# Minibinder variants against a Caulobacteraceae YbjN domain-containing protein

The target is a YbjN domain-containing protein from Caulobacteraceae.

Target sequence: MTVLAAALSALALSTSGLLATDATAAPHGASQTAPARPAQAAAPAAPRPPVVGISPAGIVAWLGTQGLTVGPLQQDQGRQYVRVDADGLAWLLFFQSCDNGLCSDVQFSTAVTNAAVTPDMVNGWNRDRRFLKAIYEAPEGTEPASAVVQYDVLLDNGGPEQLANHLIIWRNLLPQFARLTTGAAAAPAPAPAPAQ

Starting binder sequence: SDFPLHFYPGDFAPDDEAGLRAFLRASGQSEDVVREVVDAYRRHPGEDALVSFRADGYDYLAQFQYDDDGFYLFLIRERRPR

Modelled complex:
Amino acid sequence: MTVLAAALSALALSTSGLLATDATAAPHGASQTAPARPAQAAAPAAPRPPVVGISPAGIVAWLGTQGLTVGPLQQDQGRQYVRVDADGLAWLLFFQSCDNGLCSDVQFSTAVTNAAVTPDMVNGWNRDRRFLKAIYEAPEGTEPASAVVQYDVLLDNGGPEQLANHLIIWRNLLPQFARLTTGAAAAPAPAPAPAQ
Amino acid sequence: SDFPLHFYPGDFAPDDEAGLRAFLRASGQSEDVVREVVDAYRRHPGEDALVSFRADGYDYLAQFQYDDDGFYLFLIRERRPR
Repeated sequence: MTVLAAALSALALSTSGLLATDATAAPHGASQTAPARPAQAAAPAAPRPPVVGISPAGIVAWLGTQGLTVGPLQQDQGRQYVRVDADGLAWLLFFQSCDNGLCSDVQFSTAVTNAAVTPDMVNGWNRDRRFLKAIYEAPEGTEPASAVVQYDVLLDNGGPEQLANHLIIWRNLLPQFARLTTGAAAAPAPAPAPAQ
Repeated sequence: SDFPLHFYPGDFAPDDEAGLRAFLRASGQSEDVVREVVDAYRRHPGEDALVSFRADGYDYLAQFQYDDDGFYLFLIRERRPR
């Protein structure tokens, strides 16, 4: 009950095959059968975890210092966002996972709409390019097909400048996706998108 | 798509007004939008331009970018949030 038990625990880490249902103590993951504590309706007021993220206003102010034109904060179907205009393009920045005015992720997004958009074109981009991904939407009525282009970014409690490289990536790649949809001949192999 | 903002990119040979009209119609744009965009194209011959207008209950932004081989149109349509 002494040394042998410890040795077996170490082996579980390396063999993985037999996950020690974890021992002893808490074999986790595995699973201690102990019936966890039932949810407690009147749990004492435990301290809340610190909220992580940046306020939309802080992000909007920072975008303005980058020379971008940022529209007012809006809501659509429960999602908060701003419109951003840059280089004659426009796109949306959604603020997500918000608690007490701080949001822990954002999504850059726009719909690129062109009759030449196909599922294979969208899937080809998603297979071959990093960072920006797109969702195909079929034509409807008089509207042509669309690709909803998206880029999700997690935020920490650092300043909004943590977005700087992500903004560069988005502004570099969105026009490349848009040009692909104009029916130009097969573009040269895209440069690796070194978001460095 | 019910996305709030749509981006309609187009690529045209020099002086290709007929191609511009055909692109706008194939993109599902109304004749009011076709007129506004073509009028902007005509007011800025060969020059980069950025023009906004409202039509069909949407806000539009049309950017023209010229190079040696012709011009690009970046047409943006935004609906009001719901």

All structures and binding effects described here are computed predictions, not experimental measurements.

## The binder's first helix and N-terminal loop

F23R is evaluated for its effect on binding, and the prediction is strongly unfavorable relative to the starting design. Phe23 lies in the binder's first helix and only grazes target Asn114, yet with arginine there the binder cannot be placed reliably on the target. So marginal a contact does not explain the loss. The ring may instead support the binder's own fold, a role that a flexible, charged side chain would fill poorly. The starting design remains the current lead.

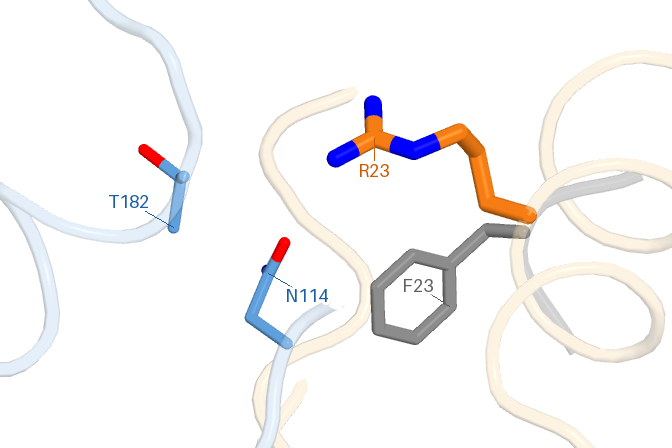
F23R is overlaid on the earlier design's pose near target Asn114 and Thr182, with the old side chain in gray, the new one in orange and target residues in blue. Throughout, dashed lines are the polar contacts of just the one model drawn; the text counts only contacts that most of the models share.

Taken on its own, F3H is predicted to favor binding. In the binder's N-terminal loop, Phe3 rests against target Leu92, Phe94, Ser109, Thr110, Ala111 and Val148, all in strands. His3 gives up Phe94 and Val148, keeps the others and adds a hydrogen bond to Ser109. This patch mixes nonpolar side chains with hydroxyl groups, so it probably suits a ring that can both pack and hydrogen bond. The F3H variant becomes the current lead.

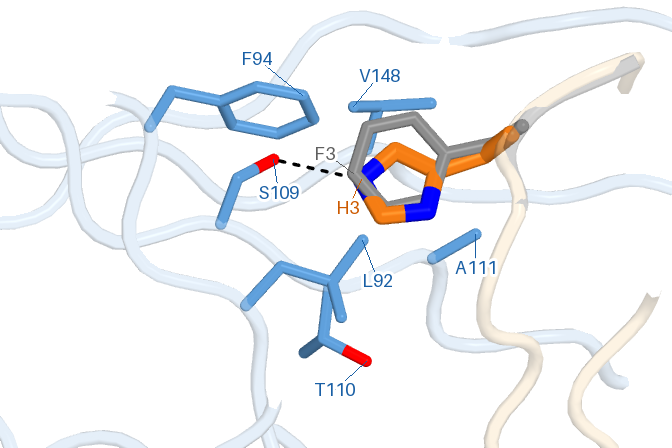
F3H is shown with target Leu92, Phe94, Ser109, Thr110, Ala111 and Val148.

## The binder's sheet and C-terminal loop

The R77L variant is predicted to bind the target far worse than the current lead. Arg77, in the binder's fourth strand, forms a salt bridge with Glu143 in a target loop, whereas the leucine variant yields no dependable model of the complex. Leucine has neither the charge nor the reach and hydrogen-bonding groups of arginine, and any of these may matter here. Arg77 is retained.

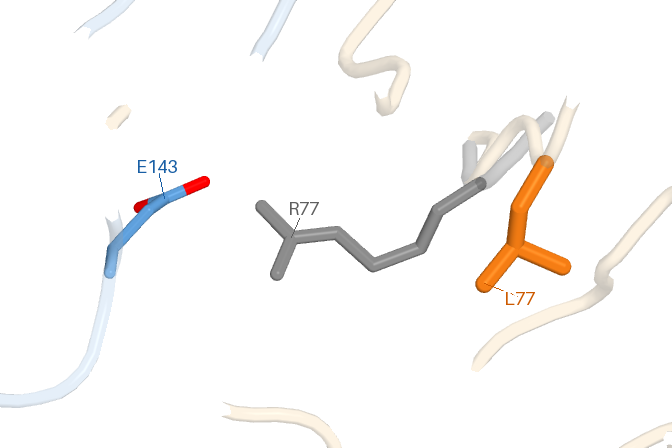
R77L is overlaid on the earlier design's pose beside target Glu143.

According to the structural model, F7S leaves binding essentially unaffected. Phe7, in the binder's first strand, lies against target Leu89, Val112 and Ala178, while its backbone hydrogen bonds to the backbone of target Ala111 and Thr113. Ser7 loses the side-chain packing but keeps this strand pairing. The backbone bonds therefore seem to matter more than the phenyl ring does. The mutation is not carried forward.

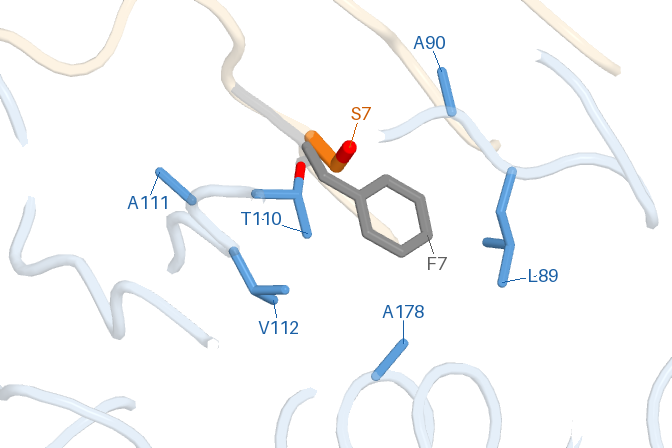
F7S is shown with target Leu89, Ala90, Thr110, Ala111, Val112 and Ala178.

Once P81N is made, the modelled interaction is about as strong as in the current lead. Pro81, in the binder's C-terminal loop, sits against target Gln74 and Asp76, and Asn81 trades that packing for a hydrogen bond to the backbone of target Gln75. Binder Pro4 also gains contact with target Asp76, and binder Glu78 a hydrogen bond to target Gln74, while the backbone of binder Arg82 loses its bonds to target Asp76 and Gln77. The gains and losses appear to cancel, and Pro81 stays.

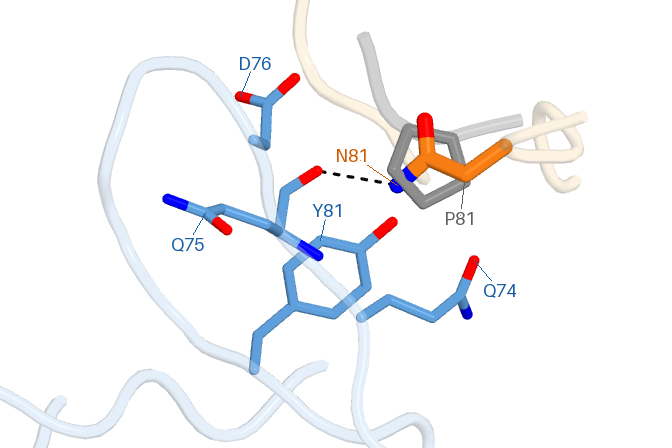
P81N is shown with target Gln74, Gln75, Asp76 and Tyr81.

R77V and E78D are evaluated together, and their predicted effect on binding is strongly unfavorable. In the current lead, these fourth-strand neighbors each form a salt bridge, Arg77 with target Glu143 and Glu78 with target Arg83. Valine removes the first charge and aspartate holds the second on a shorter side chain, and no trustworthy binding arrangement emerges. The R77L result suggests that losing arginine could be enough, but the share due to E78D is unknown. Neither mutation is kept.

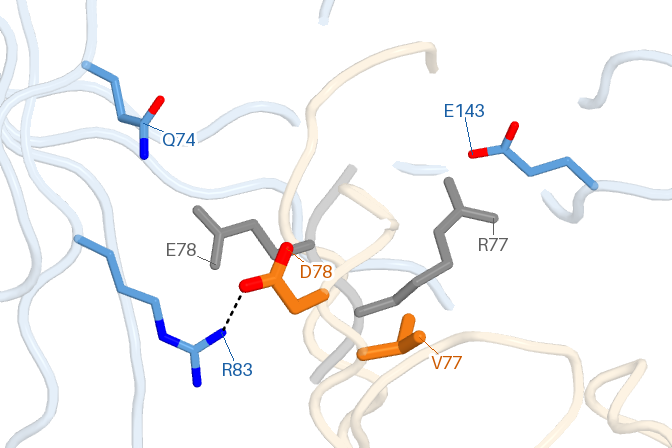
R77V and E78D are shown with target Gln74, Arg83 and Glu143.

## The binder's first helix and first strand

Taken on its own, F23Y appears binding-neutral in the prediction. Phe23 in the binder's first helix only brushes target Asn114, and Tyr23 is similarly peripheral, with faint contact to target Thr113 and Asn114. Tolerance of tyrosine, set against the large loss with arginine, fits the idea that an aromatic ring here serves the binder's own structure. The added hydroxyl brings no evident benefit, so the current lead keeps Phe23.

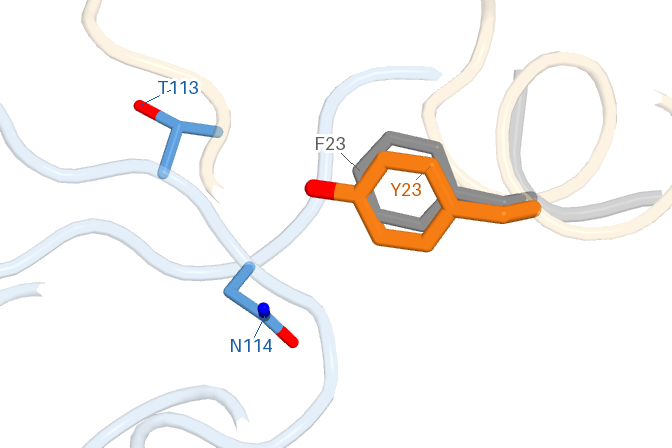
F23Y is shown with target Thr113 and Asn114.

The variant combining F7H and R79G is expected to bind the target far worse. Binder His7 preserves the strand pairing and the contact with target Val112, but exchanges target Leu89 and Ala178 for Ala90 and Thr110, hydrogen bonding to Thr110 and the Ala90 backbone. In the binder's C-terminal loop, Gly79 loses the salt bridge that Arg79 makes with target Asp76 and forms no lasting contact in its place. Binder Pro4, Pro81 and Arg82 also lose contacts with target Tyr81, Gln74 and Asp76, respectively.

A glycine that loosens the loop is a plausible cause, as is the cost of burying a polar ring at position 7. Neither mutation is tested alone, and both are dropped.

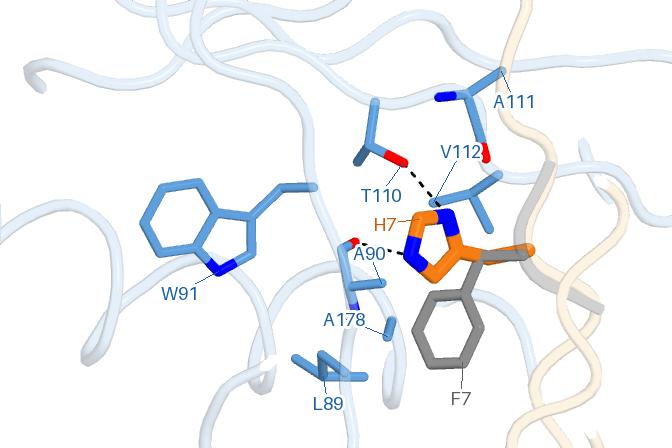
F7H is shown with target Leu89, Ala90, Trp91, Thr110, Ala111, Val112 and Ala178.

According to the structural model, Y8Q sharply decreases binding. Tyr8, in the binder's first strand, leans on target Thr113, one of the residues involved in strand pairing. With glutamine, the binder's position on the target becomes uncertain. The broad, rigid ring may cover the paired strands or steady the binder's sheet in a way that a flexible amide cannot. Tyr8 is retained.

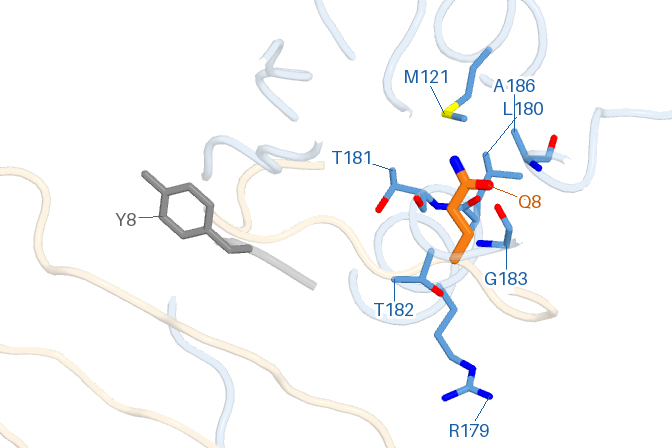
Y8Q is overlaid on the earlier design's pose, with target residues including Met121, Arg179, Leu180, Thr181 and Thr182.

Once S27F is made, the predicted interaction with the target is severely undermined. Ser27, in the binder's first helix, lies just within reach of target Thr142 and Pro144. Phe27 makes fuller contact, against target Asn114, Ala115 and Pro144. Elsewhere, binder Pro4 gains target Phe94, and binder Arg82 loses its backbone bond to target Gln77. These contacts do not account for so large a loss, although the bulky ring may crowd the nearby target loops. Ser27 stays.

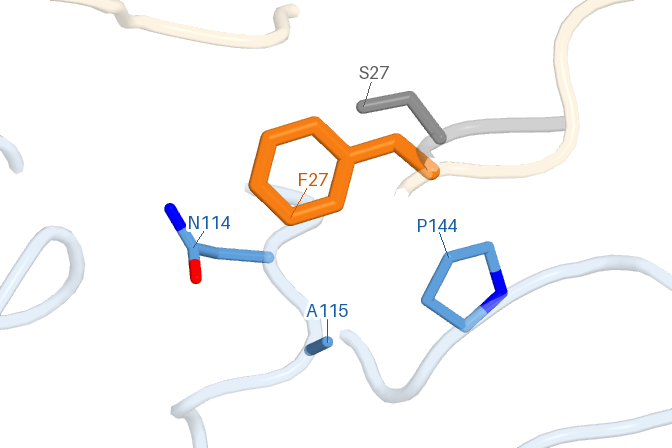
S27F is shown with target Asn114, Ala115 and Pro144.

Y8R and Y72D are evaluated as a pair, and the computed effect on binding is strongly unfavorable. In the current lead, Tyr8 contacts target Thr113, while Tyr72 in the fourth strand both packs against and hydrogen bonds to Arg179 in a target helix. Aspartate could in principle pair with that arginine, but the variant has no well-defined bound position. The loss agrees with Y8Q in suggesting a need for the ring at position 8, and it leaves the separate effect of Y72D unresolved. Both tyrosines are kept.

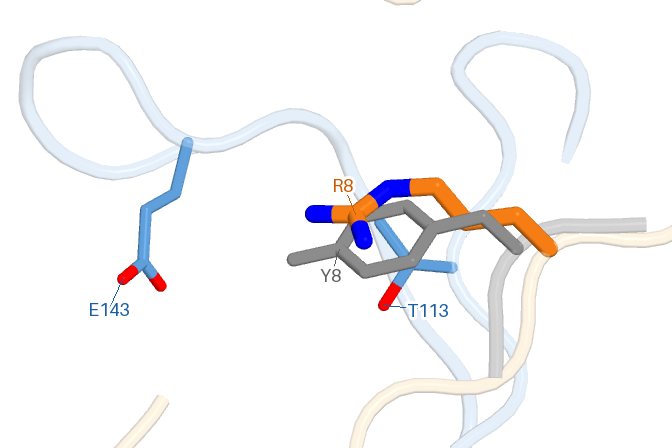
Y8R is shown with target Thr113 and Glu143.

## The binder's third and fourth strands

The variant carrying Q63S and E78K is predicted to bind the target better. In the binder's third strand, Ser63 touches target Gly88 as Gln63 does. In the fourth, Lys78 gives up the salt bridge of Glu78 to target Arg83, and instead hydrogen bonds to target Gln74 and lies along Tyr81 and Leu92. Binder Asp2 gains a hydrogen bond to target Gln77, while binder Pro81 and Arg82 lose their contacts with the target's Asp76–Gln77 segment.

Lysine's hydrocarbon stem and polar tip may suit this mixed surface, but the gain cannot be assigned to either mutation alone. Both join F3H in the current lead.

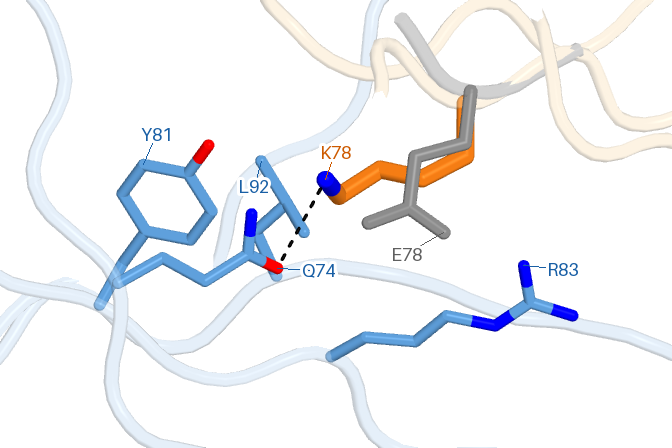
E78K is shown with target Gln74, Tyr81, Arg83 and Leu92.

Taken on its own, D59N is predicted to disfavor binding strongly. Asp59, in the binder's third strand, only skims target Arg83, and Asn59 has no persistent target contact. Binder His6 loses its contacts with target Ala111 and Thr113, and binder Leu50 loses target Gly88, although binder Ser63 and Gln65 gain hydrogen bonds to the target backbone at Gly88 and Asp87. Because the mutation removes a charge with little change in size, longer-range attraction to Arg83 or an interaction within the binder may be involved. Asp59 is retained.

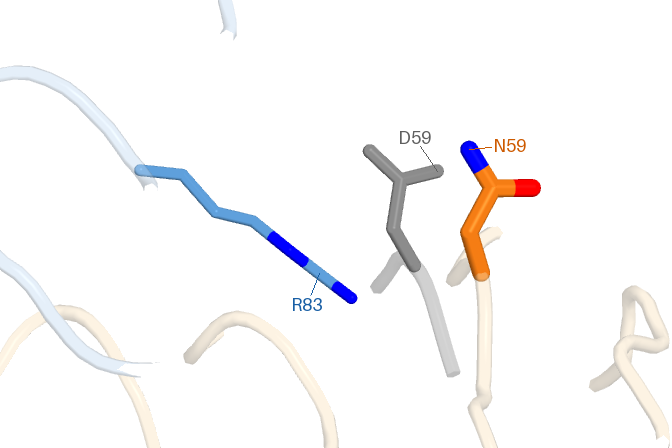
D59N is shown with target Arg83.

According to the structural model, R77K greatly decreases binding. Lys77 keeps the positive charge of binder Arg77, but it loses the salt bridge to target Glu143 and finds no other stable partner. Binder Asp2 loses target Gln77, and binder Lys78 loses target Gln74 and Tyr81, while Ser63 and Gln65 gain the same bonds as in the D59N variant. Charge alone thus seems insufficient, which points to arginine's length or its flat guanidinium group. The current lead is unchanged.

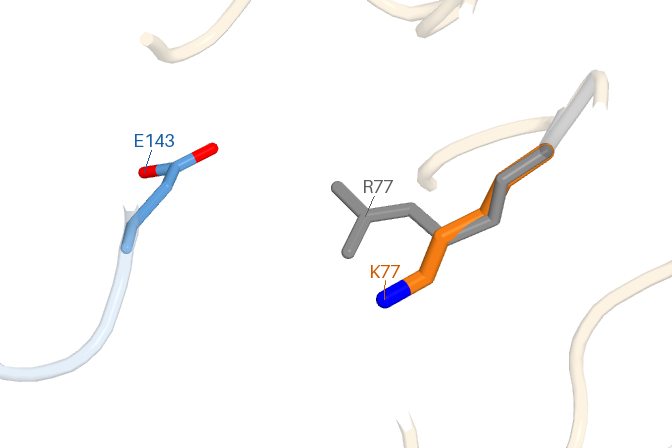
R77K is shown with target Glu143.

## The nonpolar patch beside the paired strands

Once F7M is made, the predicted interaction with the target is strengthened. In the current lead, Phe7 contacts target Leu89, Val112, Leu174 and Ala178. Met7 keeps the two leucines and the backbone pairing, and binder Phe74 now reaches target Ala178 and Arg179. Binder Ser63 switches from packing against target Gly88 to hydrogen bonding with its backbone, while binder Pro9 loses target Thr182. Flexible methionine may let the sheet settle against the target helix while retaining nonpolar contact that serine lacks.

Binder Arg77 also loses its salt bridge to target Glu143, so that bridge alone is unlikely to explain the sensitivity of position 77. F7M is carried forward.

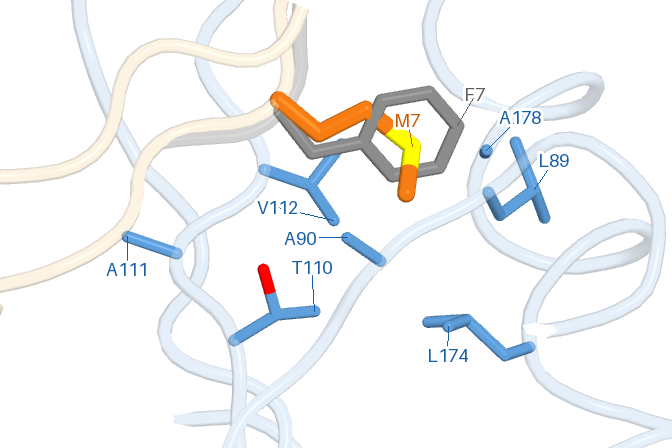
F7M is shown with target Leu89, Ala90, Thr110, Ala111, Val112, Leu174 and Ala178.

## The interface as a whole

The best design of the series carries F3H, F7M, Q63S and E78K. It is predicted to bind far better than the starting design, and its interface is modelled with confidence.

Final binder sequence: SDHPLHMYPGDFAPDDEAGLRAFLRASGQSEDVVREVVDAYRRHPGEDALVSFRADGYDYLASFQYDDDGFYLFLIRKRRPR

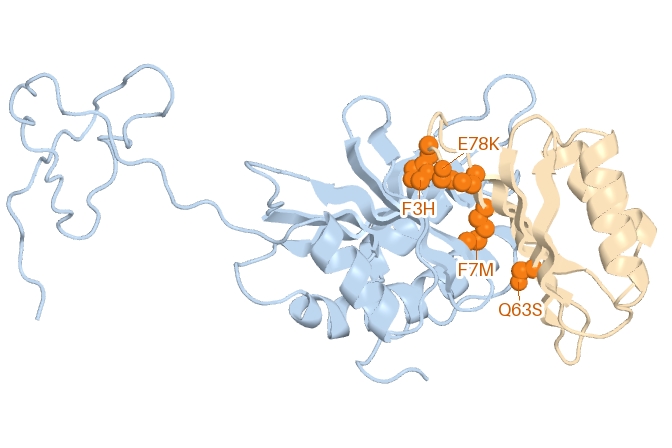
The final complex is shown with the target in pale blue, the binder in pale orange and the side chains that differ from the start as orange spheres.

The predictions favor a binder whose first strand pairs with target Ala111 and Thr113 through the backbone at positions 5 and 7, with binder Leu5, Phe74 and Ile76 covering the nonpolar surface around target Leu89, Ala90 and Leu92. On this framework they prefer histidine at position 3, within hydrogen-bonding reach of target Ser109, a flexible nonpolar methionine at position 7 and tyrosine at position 8. A small polar Ser63 and a long Lys78 are favored as a pair.

The predictions also favor keeping arginine at binder position 77, aspartate at 59, an aromatic ring at 23 and a small side chain at 27, even though these residues make little direct contact in the final model. Binder Tyr72 and Arg79 are reasonable to keep, although the evidence comes only from double mutations. The changes to avoid are replacing Arg77, even with lysine, neutralizing Asp59, exchanging the ring at position 8 or 23 for a flexible polar side chain, and adding a bulky ring at position 27.